The target is a MarR family transcriptional regulator from Pseudomonadota: MNPTDPVNYKRALPTMRLLTRCFQAFERISNANVRRLGLTGPQFDILATLGNTDGMTFRELGERTLITKGTLTGVVDRLEARALVSRCANESDGRSTRVKLTAEGQALFERVFPEQLAHCSSAFDAHGCEELADLNDRLARLLASLEAFDGSQSAAPNGENDE

The starting design is an 87-residue minibinder: MSLEELLEKVLEEYERFRARGRKGWAVYQDASSYFSAKTKEEMEEIVEELKALAEERGYVLKASKPMEVRGLWYVYNLRIISLEEAR

This is the structural model for those sequences.
């Protein structure tokens, strides 16, 4: 990205490229360490999401993880085959299924999550706390606008946007 | 950030959860973004204070067990539900 290019100073192209490249770079760092810990990225995502909870429904897991809807059940099946999660009846609604960590799954989460977080956080050590806080604020605002745009595209248009 | 301010953020998440027609415990997974402690005991004290503040406002709050990452102690998530629905 060349920030001094006057043709691009008010356009989104540099933003789109940097966002994509930052995600790809972080994903490589994260996935490499997850593999060292003996897990796939999706398996780790489920462990981390269920860690220290009483379990979640499949809908809740789909909302809280980066796992696509079409693959979520398969990842849970593989974790269940490893005896790391189990299915049980939802206590508040006996019709839905709740996925929760087994004792072994919770123990694995407690071992691997701090190591993964330490590894991934160290990749940001070149940046100060105030710098990262400012970046987080900017990313949060961007995320909100992208989600609003997506929502207006996926629903029947009402002909009016905020702002 | 004060603990009252953190609780307000957790309650905002609960209200969004309820506005979507959801029932049960809302999970706030950004707790580690807002506070850490130098010892496990200090983190446990912070959690107990958060629980008391939540109860005063009519909620039950649960926190994950404290975990140590790079010399500091964190709570990974907080869960919250109104006292009425907790029954």
């Amino acid at each position: 990205m060349n920030p001094t290019d006057p043709v691009n100073y008010k356009r989104a192209l540099p933003t789109m490229r940097l966002l994509t490249r930052c995600f790809q770079a972080f994903e490589r760092i994260s996935n490499a360490n997850v593999r060292r810990l003996g897990l796939t990225g999706p398996q780790f995502d489920i462990l981390a999401t269920l860690g220290n909870t009483d379990g979640m429904t499949f809908r809740e897991l789909g909302e809280r993880t980066l796992i696509t809807k079409g693959t979520l059940t398969g990842v849970v099946d593989r974790l269940e085959a490893r005896a790391l999660v189990s299915r049980c009846a939802n206590e508040s609604d006996g019709r839905s299924t709740r996925v929760k960590l087994t004792a072994e799954g919770q123990a694995l989460f407690e071992r691997v999550f701090p190591e993964q977080l330490a590894h991934c956080s160290s990749a940001f050590d070149a940046h100060g706390c105030e710098e990262l806080a400012d970046l987080n604020d900017r990313l949060a605002r961007l995320l909100a606008s992208l989600e609003a745009f997506d929502g207006s595209q996926s629903a029947a248009p009402n002909g009016e946007n905020d702002e | 950030m004060s603990l009252e301010e953190l609780l307000e953020k957790v309650l905002e998440e609960y209200e969004r959860f309820r506005a979507r027609g959801r029932k049960g415990w809302a999970v706030y997974q950004d707790a580690s973004s807002y506070f850490s402690a130098k010892t496990k005991e200090e983190m446990e004290e912070i959690v107990e204070e958060l629980k008391a503040l939540a109860e005063e406002r009519g909620y039950v709050l649960k926190a994950s067990k404290p975990m140590e990452v790079r010399g500091l102690w964190y709570v990974y998530n907080l869960r919250i539900i109104s006292l009425e629905e907790a029954r």

The target site is mostly helical. It includes a nonpolar patch (F109, F113, P114, L117, A118), a polar loop around G51 and N52, and charged residues such as E60, E63, R64 and D125. All structures and binding changes here are computed, and none has been confirmed by measurement. Each candidate makes one substitution in the binder and is compared with the running best.

Q: Binder loop residue Y76 hydrogen-bonds to the target's A48 backbone and rests against A48, F109 and F113. Say we make Y76N: gain, loss, or no real change?

A: A predicted gain. N76 hydrogen-bonds to the target's N52 and G51 backbone, while binder Y74 settles against target F113 and L117. A polar side chain probably suits this loop, with a neighbor covering the nonpolar patch. Y76N is carried forward.

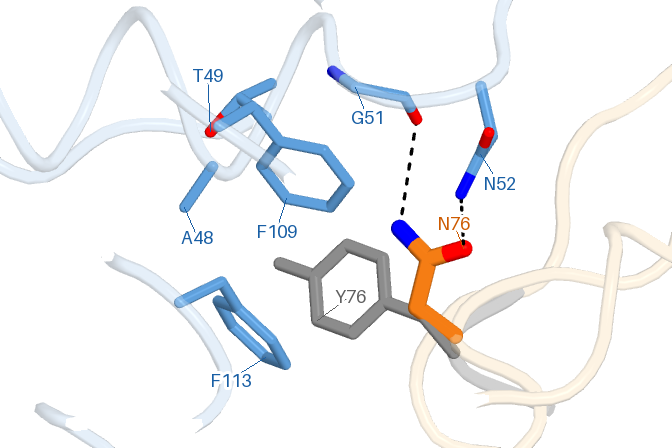
Y76N, with the old side chain gray, the new one orange, and target residues including A48, G51, N52 and F113 blue. Dashes in these pictures mark polar contacts in a single prediction; the description keeps to bonds found in a majority of the models.

Q: In a binder loop, Q29 hydrogen-bonds to the target's T49 backbone. Tighter or looser binding after Q29S?

A: Looser, by prediction. S29 keeps no lasting contact with the target, probably because serine is too short to span the gap. Q29 stays.

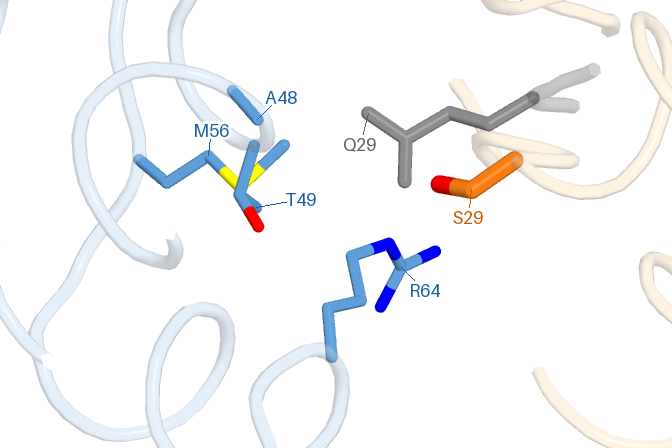
Q29S with target A48, T49, M56 and R64.

Q: F17, in the binder's first helix, only grazes target E60. Does F17N undermine what the running best does well?

A: Yes, modelled binding weakens. N17 has no stable target contact, but losing so light a touch explains little. The ring may help support the binder's own fold, and F17 stays.

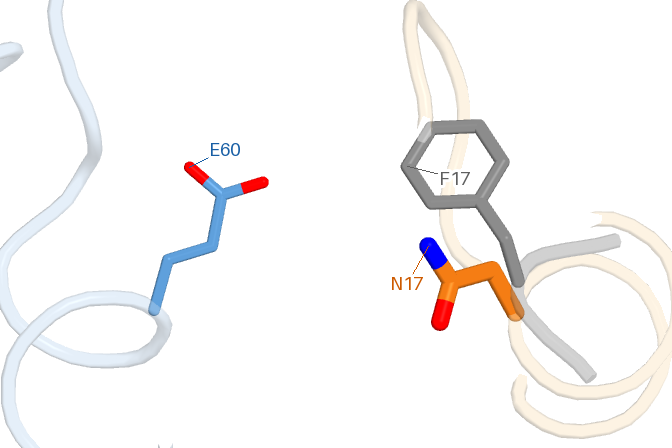
F17N beside target E60.

Q: V69, on the binder's third strand, nestles against target P114, L117 and A118. Would you expect V69Y to help engagement?

A: No, it is expected to hinder it severely. The variant cannot be placed reliably on the target, so its contacts are unknown. Tyrosine may be too bulky here, and V69 stays.

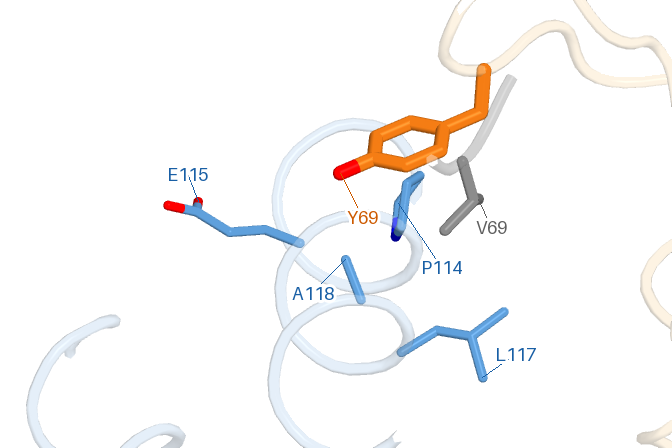
V69Y with target P114, E115, L117 and A118.

Q: Say we make V69M, replacing the same valine against target P114, L117 and A118. Gain, loss, or no real change?

A: A large predicted loss, again without a dependable binding pose. Methionine is nonpolar too, which suggests that valine's compact, branched shape matters. V69 is retained.

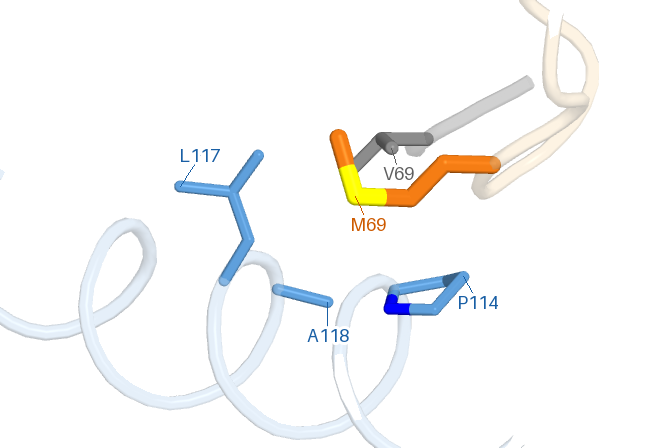
V69M with target P114, L117 and A118.

Q: Binder N76 hydrogen-bonds to the target's N52 and G51 backbone. Tighter or looser after N76L?

A: Much looser in the model. L76 touches target F113 but makes neither bond, and binder Y74 loses its hold on the nonpolar patch. Packing alone seems a poor trade for the polar contacts, so N76 stays.

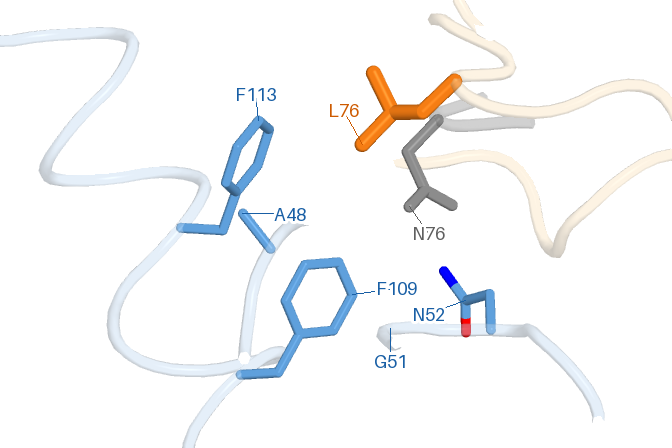
N76L with target G51, N52, F109 and F113.

Q: M67, on the binder's third strand, lies against target F109, F113 and P114. Does M67R undermine the running best?

A: Yes, predicted binding falls sharply, and no trustworthy pose emerges. Burying a charge against nonpolar rings is probably costly. M67 stays.

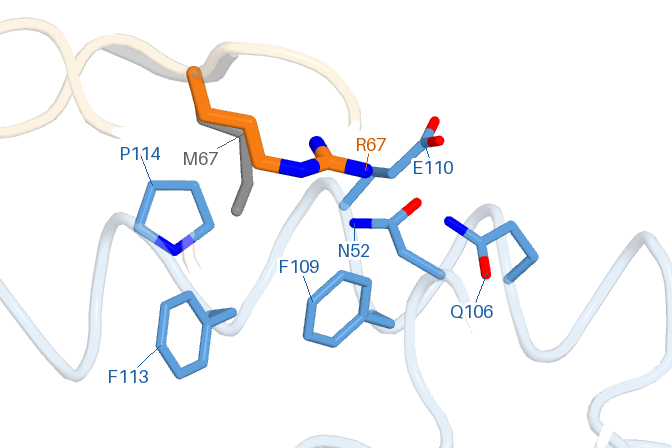
M67R laid onto the earlier design's pose, with target residues including F109, F113 and P114.

Q: R79, on the binder's fifth strand, forms a salt bridge with target D54. Would you expect R79Q to help?

A: Yes, it is predicted to help. Q79 hydrogen-bonds to the target's N52 backbone instead. Salt bridges must repay the cost of pulling charges out of water, so a neutral bond may be the better bargain here. R79Q joins Y76N in the running best.

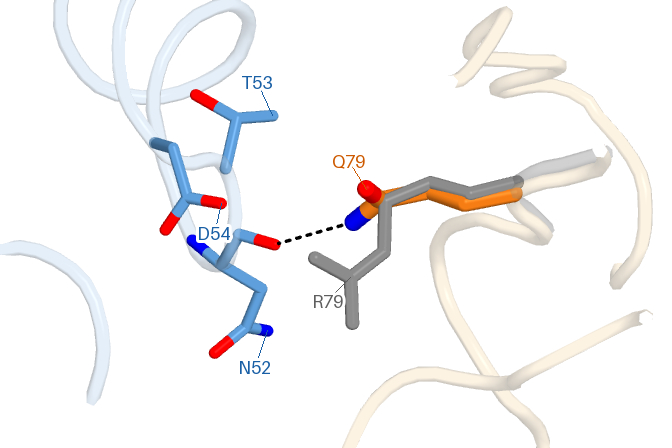
R79Q with target N52, T53 and D54.

Q: Binder F17 still just brushes target E60. Say we make F17Y: gain, loss, or no real change?

A: No real change is predicted. Y17 adds a hydrogen bond to target E60, which may merely replace bonds to water. Set beside F17N, this suggests that the ring matters more than a polar group. F17 stays.

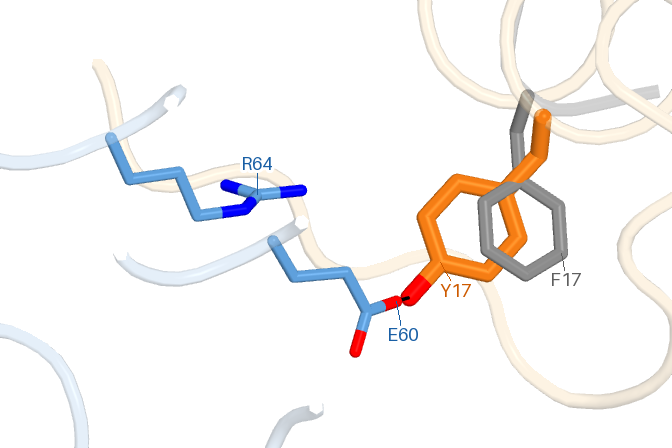
F17Y with target E60 and R64.

Q: Binder loop residue R70 lies along target A118 and S122, hydrogen-bonds to S121 and forms a salt bridge with D125. Tighter or looser after R70V?

A: Far looser, as computed. V70 keeps only the A118 contact, and binder E13 and Q29 lose polar contacts elsewhere. Valine apparently lacks the reach and charge this position needs. R70 stays.

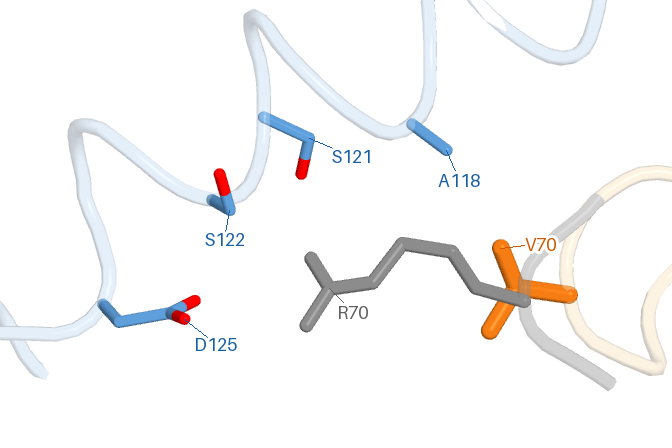
R70V with target A118, S121, S122 and D125.

Q: With Q79 now in the binder, V69 still sits against target P114, L117 and A118. Does V69Y undermine this running best?

A: Yes, the predicted loss is again large, and the pose is uncertain. The substitution at 79 seems to make no extra room for a ring at 69, so valine remains.

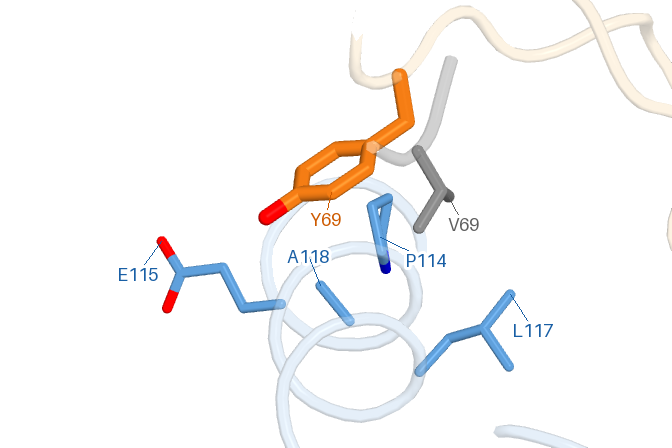
V69Y near target P114, E115, L117 and A118.

Q: V27, on the binder's first strand, touches target T53 and makes a backbone hydrogen bond to target R64. Would you expect V27A to help?

A: No, modelled binding suffers greatly. The backbone bond survives, but the T53 contact goes, along with hydrogen bonds from binder Q29, N77 and Q79. Valine's bulk probably helps seat those residues, and it stays.

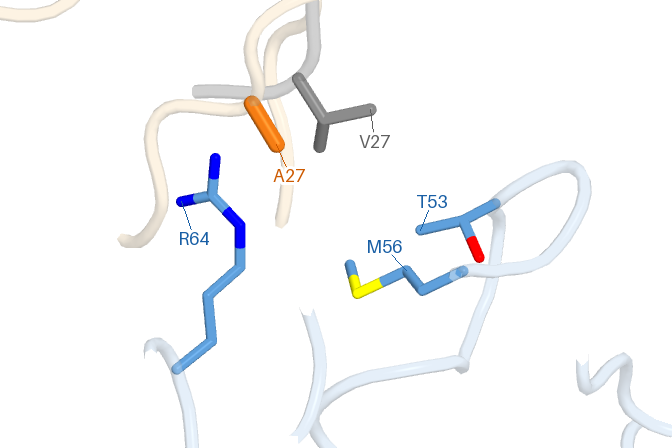
V27A with target T53, M56 and R64.

Q: Binder loop residue S64 sits against target N52. Say we make S64M: gain, loss, or no real change?

A: A large computed loss. M64 still touches N52, but binder N77 and Q79 lose their bonds to its backbone, and binder Q29 loses its bond to target T49. The longer side chain may crowd the target loop. S64 stays.

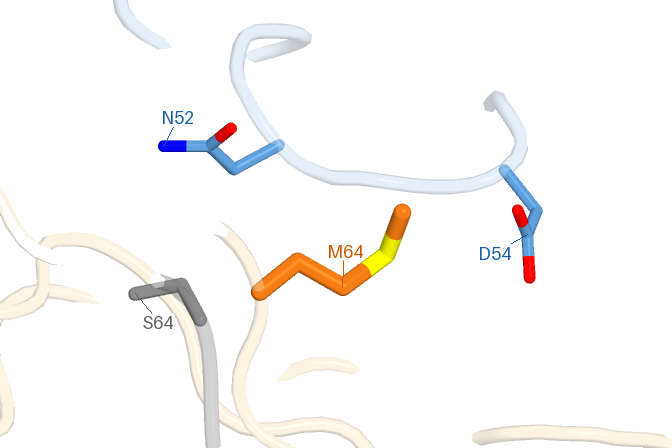
S64M with target N52 and D54.

Q: Take that same serine beside target N52. Tighter or looser after S64H?

A: Predicted to be looser. H64 keeps the contact and adds a hydrogen bond to N52, yet binder Q29 and N77 lose bonds. Bulk again seems disruptive, perhaps partly offset by the new bond. S64 is retained.

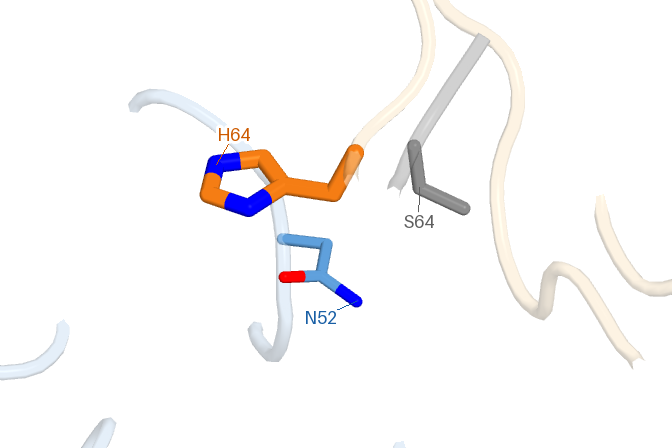
S64H beside target N52.

Q: Binder R70 reaches across target A118, S121 and S122 to D125. Does R70M undermine the running best?

A: Yes, severely, by prediction, and no reliable pose is found. Methionine has length but cannot form a salt bridge, so this result and R70V both point to arginine's charged tip. R70 stays.

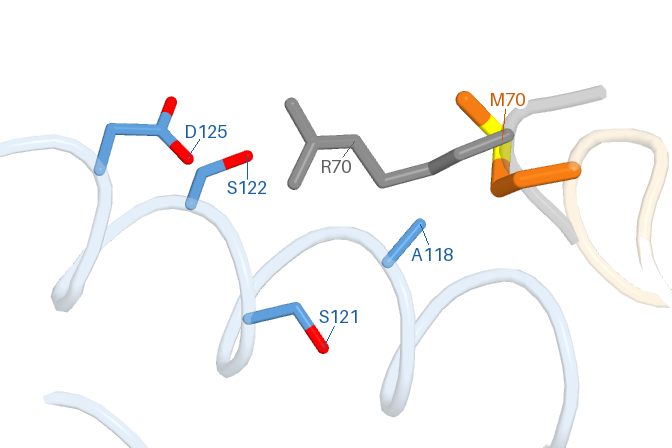
R70M with target A118, S121, S122 and D125.

Q: In the running best, binder N76 hydrogen-bonds to target N52. Would you expect N76I to help?

A: No, it is expected to hinder binding greatly. I76 meets target F113 but gives up the N52 bond, and binder N77 loses its bond to the N52 backbone. As with leucine, the missing polar group is the likely cause. N76 stays.

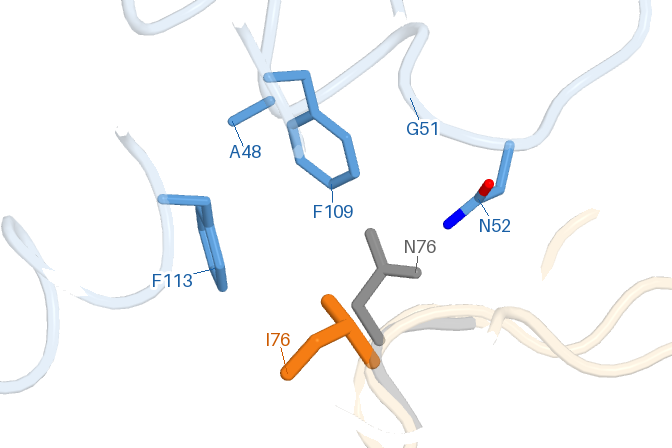
N76I with target G51, N52, F109 and F113.

Q: Say we make N76H, replacing that same asparagine bonded to target N52. Gain, loss, or no real change?

A: A predicted gain. H76 hydrogen-bonds to target N52 and the backbones of A48 and G51, and lies against G51, F109 and F113. Histidine appears to combine tyrosine's ring packing with asparagine's grip on the loop. N76H is carried forward.

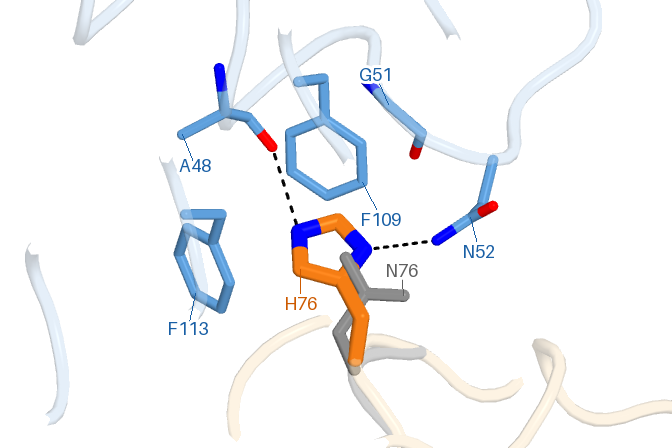
N76H with target A48, G51, N52, F109 and F113.

The overall best carries Y76H and R79Q relative to the start. It is predicted to bind far better, with a confidently modelled interface.

Its sequence is: MSLEELLEKVLEEYERFRARGRKGWAVYQDASSYFSAKTKEEMEEIVEELKALAEERGYVLKASKPMEVRGLWYVHNLQIISLEEAR

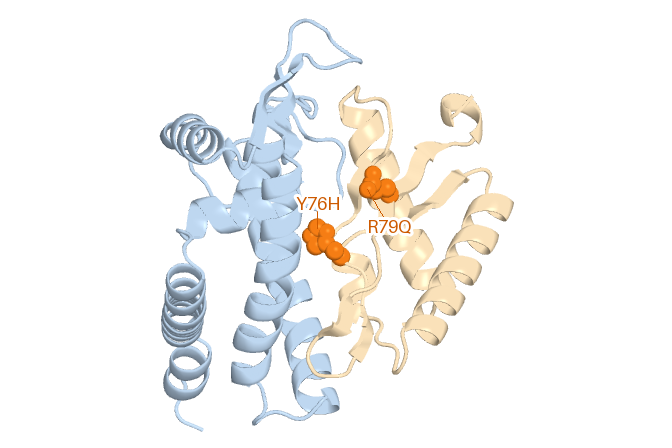
The whole final complex, with the target pale blue, the binder pale orange, and the changed side chains H76 and Q79 as orange spheres.

Around the target's G51 and N52 loop, the predictions favor polar partners. Binder position 76 does best with histidine, which both hydrogen-bonds and packs, and poorly with leucine or isoleucine. Glutamine is preferred to arginine at 79, and a small serine to methionine or histidine at 64.

On the target's nonpolar patch, they favor methionine at binder position 67 and a compact valine at 69, with arginine at 70 reaching target D125. Avoid a positive charge at 67, extra bulk at 69 and nonpolar replacements at 70. Elsewhere, they favor keeping valine at 27 against target T53, glutamine at 29 to reach the target's T49 backbone, and an aromatic ring at 17, since the smaller side chains tried at these positions all weaken predicted binding.